# Substitutions in a minibinder modelled against deoxyribose-phosphate aldolase

The starting design is a helical minibinder of 65 residues, modelled against deoxyribose-phosphate aldolase from Francisellaceae.

Target sequence: MVNQSLGLAMITKQEIVSLIDLTQLGDSDTQVDIVNLCSKARNSLGEVAALCVYKQFIPVVKKQLGNNFKVATVVNFPNGDNTIEDVISEVKQALSLGADEIDLVIDYKEYLDQGFSEKSCQMMVEVKKLCKDKTFKVIIESGELKTAKLITKVCQDVIDAGADFIKTSTGKTSEGATLAAAQVILETIKSSAKRIGFKASGGIRNYNQAVAYIELAANILANNFINPQTFRFGVSGLLDNLLNEQQEQIDDY

Starting binder sequence: MNAAERLAERYGRQYPWLPDALRLFREQRAASGRPRYRLSDFREYLEEQEGPLAVADLDFSGDDQ

In silico complex, binder last:
């Protein structure tokens, strides 16, 4: 029977929350906005995996949640077109502020123009060196890459550079994560036989969408891939949606 | 089984994302009060939600009931 994806392996809201990088990357974010974000990090469904904020807000998060709470930040974001030297400076600043995880945008426009990007490969090698034991995620902007062949090429370069995660999207373009692109990424990870994670970001707003990505990843890479060291959601509204669904279920009693 | 379900079954081993996408599509249709649909509706959904990558390798020439 083909009903195995729905059977006894039902994915809980608590499991989904544990995979969230809770994200606030607005153009006009304030310290008050970030304090409010921090208040959601621990909630009735558990604790999120990390917060993702602009680097100037890292000290705010560490003050609110403690130095052991993981904070991710973005670099070369969102356009992916800064020089290697500027990106190195940006990473050093983020790390000095206490970043635990670095989400780098590669020059995806160069990949579109040329089919490859020596700049991006060199950049990733340098950023990986700077991160040392800190988590290094690479945003490929999969919605802009247009073809499975190019997505595969970019993912291979990310894996070769030693990144810890392949992340789909900045959230700043019209197409965020898609299941079709996620399959290409996850199959590339599988074929590499390397331990590298996957982060779906952009447009994942509810339980059913989150489950679709989890089930896809588990189908390709097995159930044990679904944990915060190898699988994340980069989201801003999913948590509130899951908490409201919990409230609605209680109210129906 | 309708044409969209046959498409997802036909391609489900090669494209395991497709059955999940069909489930999401059906839920969205039901939630908006339009639970009936044709294969062409599902194709439009895929083009919008998953982009042209999603539809490029799929053969939608089946019966659209």
């Amino acid at each position: 029977m083909v009903n195995q994806s729905l059977g006894l392996a039902m994915i809980t809201k608590q499991e989904i929350v544990s995979l969230i990088d809770l994200t606030q990357l607005g153009d006009s974010d304030t310290q008050v906005d970030i304090v409010n974000l921090c208040s959601k990090a621990r909630n009735s469904l558990g604790e999120v995996a990390a917060l993702c904020v602009y680097k100037q807000f890292i000290p705010v998060v560490k003050k609110q949640l403690g130095n052991n709470f993981k904070v991710a930040t973005v670099v070369n974001f969102p356009n992916g077109d800064n020089t290697i030297e500027d990106v190195i400076s940006e990473v050093k600043q983020a790390l000095s502020l206490g970043a635990d995880e670095i989400d780098l945008v590669i020059d995806y426009k160069e990949y579109l123009d040329q089919g490859f990007s020596e700049k991006s490969c060199q950049m990733m090698v340098e950023v990986k060196k700077l991160c040392k034991d800190k988590t290094f995620k690479v945003i490929i902007e999969s919605g802009e890459l247009k073809t499975a062949k190019l997505i595969t090429k970019v993912c291979q370069d990310v894996i070769d550079a030693g990144a810890d995660f392949i992340k789909t999207s900045t959230g700043k373009t019209s197409e965020g994560a898609t299941l079709a692109a996620a399959q290409v990424i996850l199959e590339t990870i599988k074929s590499s036989a390397k331990r590298i994670g996957f982060k779906a970001s952009g447009g994942i707003r509810n339980y059913n969408q989150a489950v679709a990505y989890i089930e896809l990843a588990a189908n390709i890479l097995a159930n044990n891939f679904i944990n915060p060291q190898t699988f994340r959601f980069g989201v801003s509204g999913l948590l509130d949606n899951l908490l409201n669904e919990q409230q609605e279920q209680i109210d129906d009693y | 089984m309708n044409a969209a379900e046959r498409l997802a079954e036909r391609y489900g081993r090669q494209y395991p994302w497709l059955p999940d996408a069909l489930r999401l599509f059906r839920e969205q249709r039901a939630a908006s009060g339009r639970p009936r649909y044709r294969l062409s509706d599902f194709r439009e959904y895929l083009e919008e939600q998953e982009g042209p990558l999603a539809v490029a390798d799929l053969d939608f020439s089946g019966d659209d009931q």

The binder's second helix lies across a largely helical face of the target. From this helix, W17 rests against target L179, A180, Q183 and L216, D20 and R23 sit near target E215, and L24 and E27 reach target N208. Just before the helix, binder Q14 and P16 meet target Q183. Binder E50, in the third helix, and L53, in the fourth, cover the region around target A180.

All structures and effects described here are computational predictions, and binding has not been measured. Each variant is made from, and compared with, the working design, meaning the best design up to that point.

## The surface around target A180

W17F is predicted to be strongly beneficial. Phenylalanine keeps the tryptophan's packing against target L179, A180, Q183 and L216, and the hydrogen bond to Q183 is now a backbone one. The smaller ring may fit this mostly nonpolar patch more comfortably, although such similar contacts do not explain the size of the gain. F17 enters the working design.

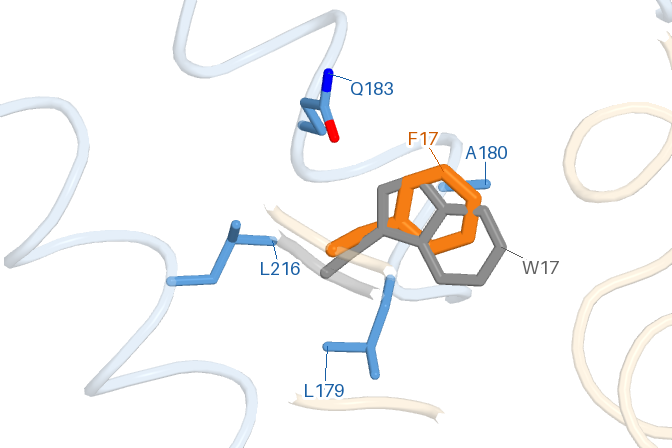
W17F beside target L179, A180, Q183 and L216, with the old side chain in gray, the new one in orange and target residues in blue. These views use one predicted model apiece and draw its polar contacts as dashes; the text follows the consensus of the predictions, so the two can differ.

L53Q is expected to hurt badly. Binder L53 nestles against target T147, A148, A180 and A181, whereas the glutamine variant cannot be placed on the target with confidence. These small side chains probably form a surface that suits leucine, where a polar amide would shed water with little in return. L53 stays.

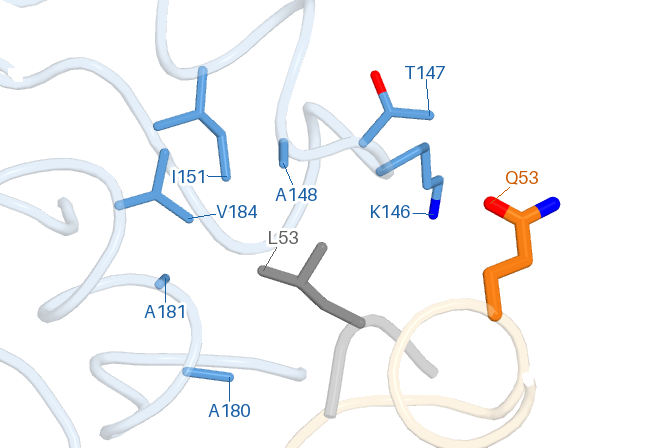
L53Q laid onto the earlier design's pose, near target T147, A148, A180 and A181.

For E50L, the predicted effect is strongly deleterious. Binder E50 lies against target T178 and L179 and hydrogen bonds to the backbone of L179 and A180, where a target helix begins. Backbone NH groups are exposed at the start of a helix, so the carboxylate plausibly caps them. A leucine side chain cannot do this, and the variant has no reliable pose.

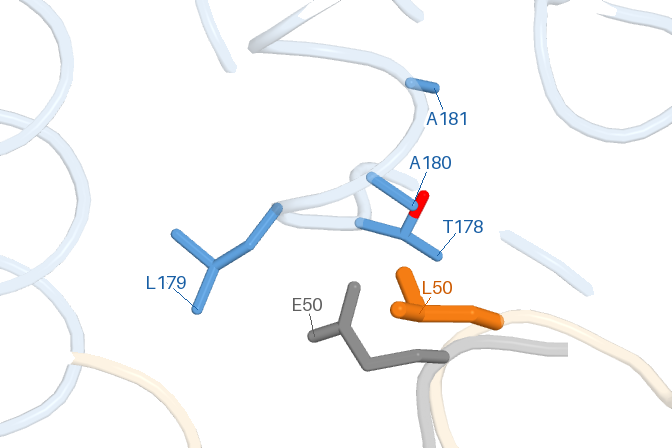
E50L laid onto the earlier design's pose, near target T178, L179, A180 and A181.

## The helix start at target L179 and the patch near E215

Y15T+D20Y+E50S is predicted to be neutral. Binder T15, like the tyrosine it replaces, only grazes target Q183. In the working design, D20 touches target A212 and sits close to the like charge of E215, while Y20 lies against E215 and L216. S50 gives up the glutamate's backbone bonds but touches and hydrogen bonds to target T178, and binder Q14 loses its backbone bond to Q183. A gain at position 20 may offset losses elsewhere, but the effects cannot be separated. None of these substitutions is retained.

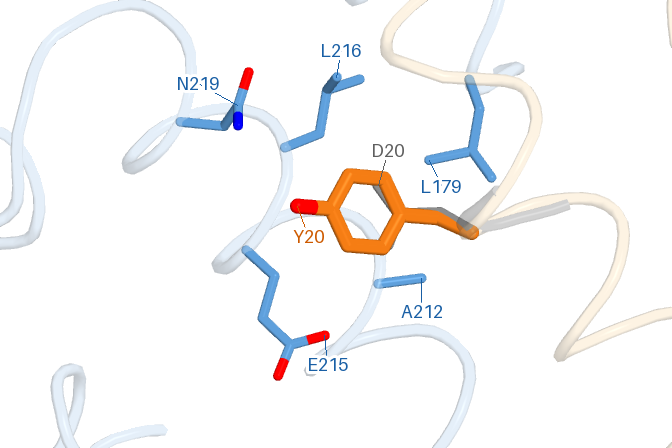
D20Y, one of this variant's substitutions, near target A212, E215, L216 and N219.

E50N is expected to hurt severely. The glutamate's bonds to the backbone of target L179 and A180 give way to a model with no dependable placement. Asparagine is shorter and uncharged, and may be unable to reproduce those bonds. Serine did keep a pose, through target T178 and alongside other substitutions, so polarity alone seems insufficient and the exact geometry probably matters.

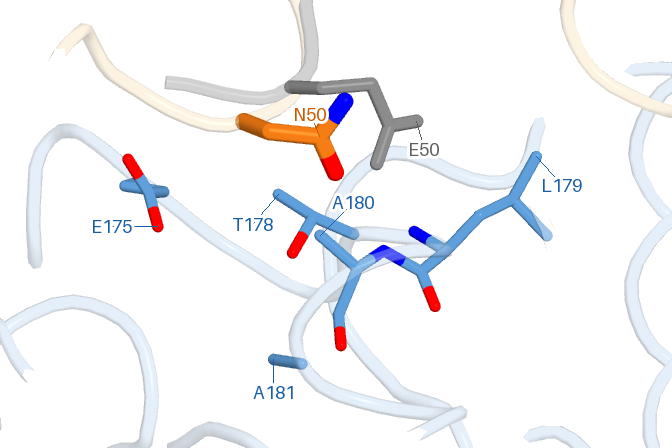
E50N laid onto the earlier design's pose, near target T178, L179 and A180.

D20M is expected to help greatly. Methionine retains the aspartate's contact with target A212 and extends the packing to E215 and L216. It also removes a negative charge from beside E215. Relief of repulsion and added nonpolar contact are both likely contributors, and M20 joins F17 in the working design.

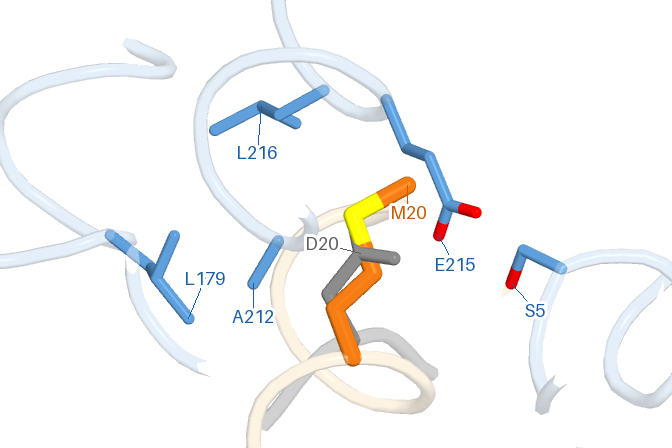
D20M beside target A212, E215 and L216.

## The first helix and the residues facing target Q183

The prediction for R10K is neutral. Neither arginine nor lysine at this position in the binder's first helix makes a lasting contact with the target. The exchange also conserves charge, so the interface has little reason to respond. R10 is kept.

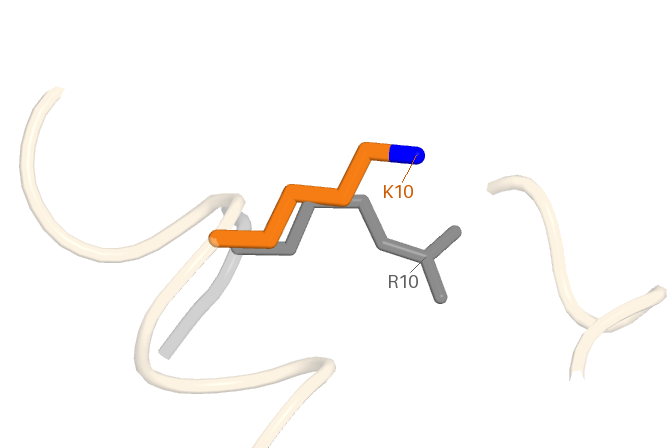
R10K, with no target residue close enough to be drawn.

F17L is predicted to be highly deleterious. Leucine still meets target L179, A180 and Q183 and keeps the backbone bond to Q183, but it no longer reaches L216. Both tryptophan and phenylalanine span that distance, which suggests that the site needs the breadth of an aromatic ring as well as hydrophobicity. F17 remains.

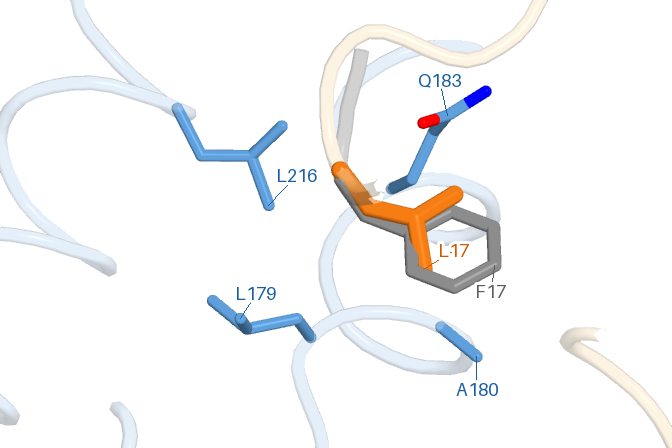
F17L among target L179, A180, Q183 and L216.

Y15F is expected to make no real difference. With or without its hydroxyl, this binder loop residue only brushes target Q183. The hydroxyl therefore appears to contribute little, and the working design keeps Y15.

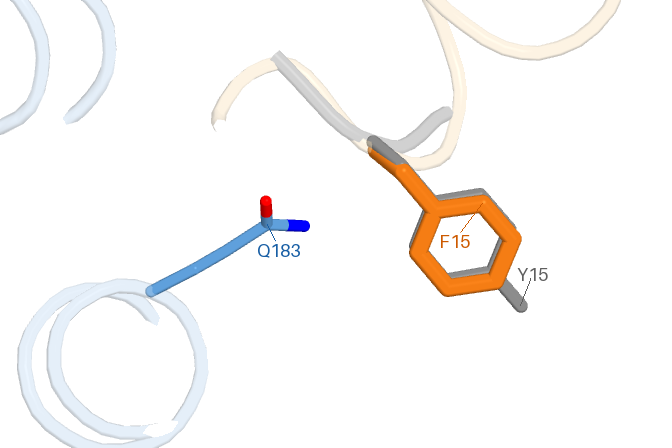
Y15F near target Q183.

P16D is predicted to be deleterious. Binder P16, in the loop leading into the second helix, rests on target Q183 and L216. Aspartate trades that packing for a backbone hydrogen bond to Q183 and brings a negative charge close to target E187. Repulsion may add to the cost of losing proline's nonpolar ring and its restraint on the backbone.

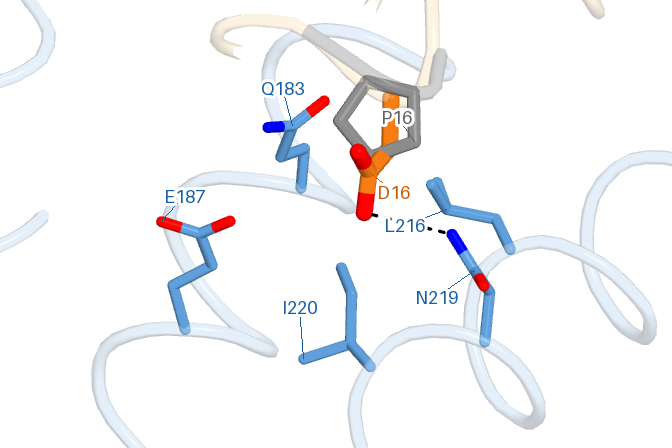
P16D near target Q183, E187 and L216.

## Along the second helix and its preceding loop

Q14K+Y15Q+R23V is expected to hurt. Binder K14 preserves the backbone bond to target Q183, and Q15 turns a marginal contact with that residue into a hydrogen bond. V23, however, loses the arginine's salt bridge to target E215 and makes no steady contact in its place. The missing bridge is a plausible cause, though R23V is not tested alone. The variant is set aside.

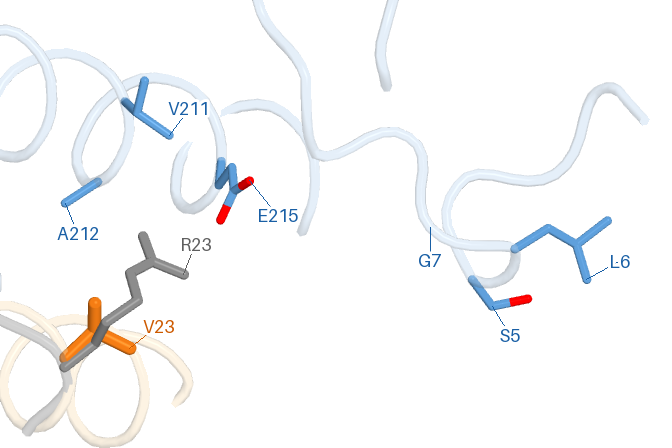
R23V, one of this variant's substitutions, near target V211, A212 and E215.

Y15H+E27Q+P52Y is also predicted to be deleterious. Binder H15 remains at the fringe of target Q183, and Q27 keeps both the packing and the hydrogen bond that glutamate makes with target N208. Binder P52 makes a glancing contact with target E175, which Y52 does not maintain. These small differences do not explain the loss or identify the substitution responsible, and none is carried forward.

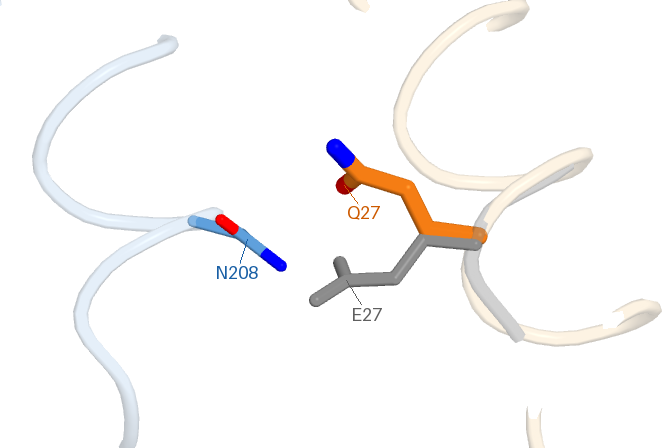
E27Q, one of this variant's substitutions, beside target N208.

P16N is expected to hurt. Asparagine touches target Q183 and forms a backbone hydrogen bond with it, but lacks proline's contact with L216. Because it is uncharged, repulsion from target E187 is unlikely to be the whole explanation for the aspartate result. Both replacements remove a rigid, nonpolar ring that may help shape the entry to the helix. P16 stays.

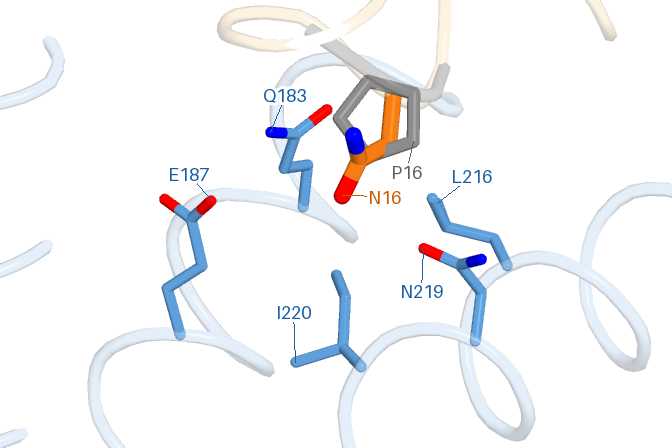
P16N near target Q183, E187 and L216.

## Contacts near target T178 and L216

A large deleterious effect is predicted for E50R. Where glutamate bonds to the backbone of target L179 and A180, the arginine variant yields no trustworthy pose. Arginine is bulky, positive and a hydrogen bond donor, so it is probably a poor partner for the NH groups at a helix start. E50 is retained.

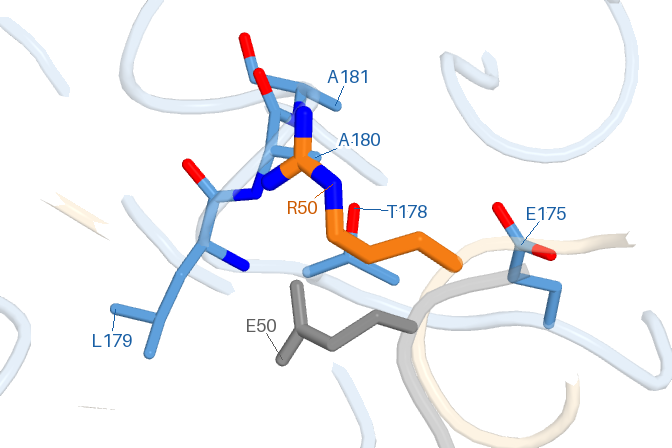
E50R laid onto the earlier design's pose, near target T178, L179 and A180.

A8V+M20Y+Q65D is predicted to be beneficial. Binder positions 8 and 65 have no persistent target contact before or after substitution. Y20 keeps the methionine's packing against target E215 and L216, gives up A212 and adds a hydrogen bond to N219. Binder P16 also loses touch with L216, so that contact appears dispensable in this setting. The new hydrogen bond is a plausible source of the gain, but M20Y is not isolated, and the earlier Y20 variant did not show this bond. All three substitutions enter the working design.

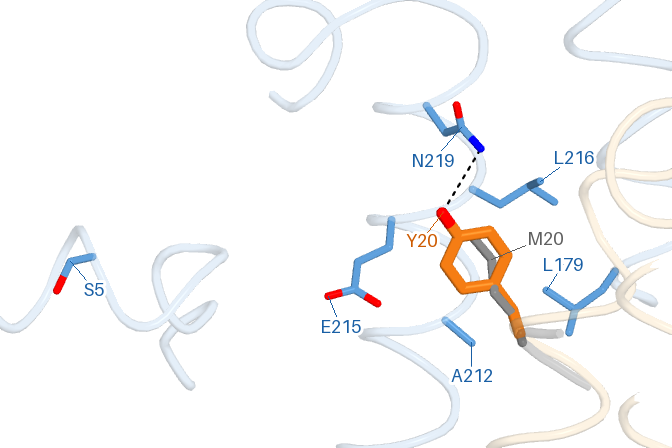
M20Y, one of this variant's substitutions, near target A212, E215, L216 and N219.

## The resulting complex

The best design overall is A8V+W17F+D20Y+Q65D relative to the start. It is predicted to be a large improvement, and its interface is modelled with confidence.

Final binder sequence: MNAAERLVERYGRQYPFLPYALRLFREQRAASGRPRYRLSDFREYLEEQEGPLAVADLDFSGDDD

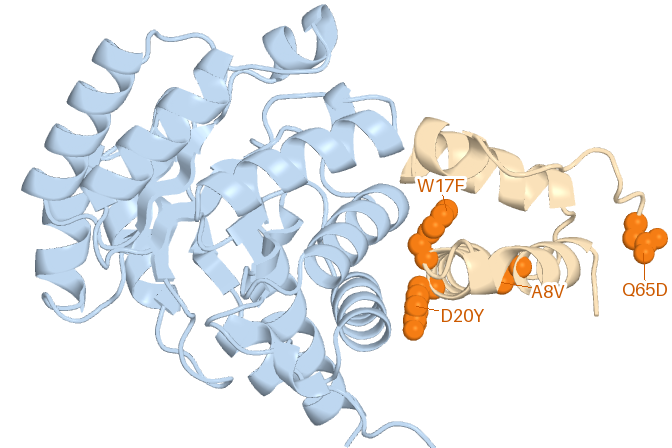
The whole final complex, with the target in pale blue, the binder in pale orange and the side chains that differ from the start as orange spheres.

## What the predictions favor at this site

The predictions favor an aromatic residue at binder position 17 that spans target L179, A180, Q183 and L216, with phenylalanine preferred to both tryptophan and leucine. At position 20 they favor a large, uncharged side chain against target E215 and L216. Methionine helps on its own, and tyrosine, in the best combination, also reaches N219.

Binder L53 supplies nonpolar packing around target A148 and A180, and E50 bonds to the backbone at the start of the L179 helix. Glutamine at 53, or leucine, asparagine or arginine at 50, leaves the modelled pose uncertain. Serine at 50 is tolerated only in the one combination tried. Proline is preferred to aspartate or asparagine at 16.

With less direct evidence, the predictions support keeping binder R23 paired with target E215, and E27 and L24 against target N208. Conservative changes at binder positions 10 and 15 have little effect. The features to avoid are acidic side chains next to target E215 or E187, a polar amide in place of L53, and a side chain at 17 too short to reach L216.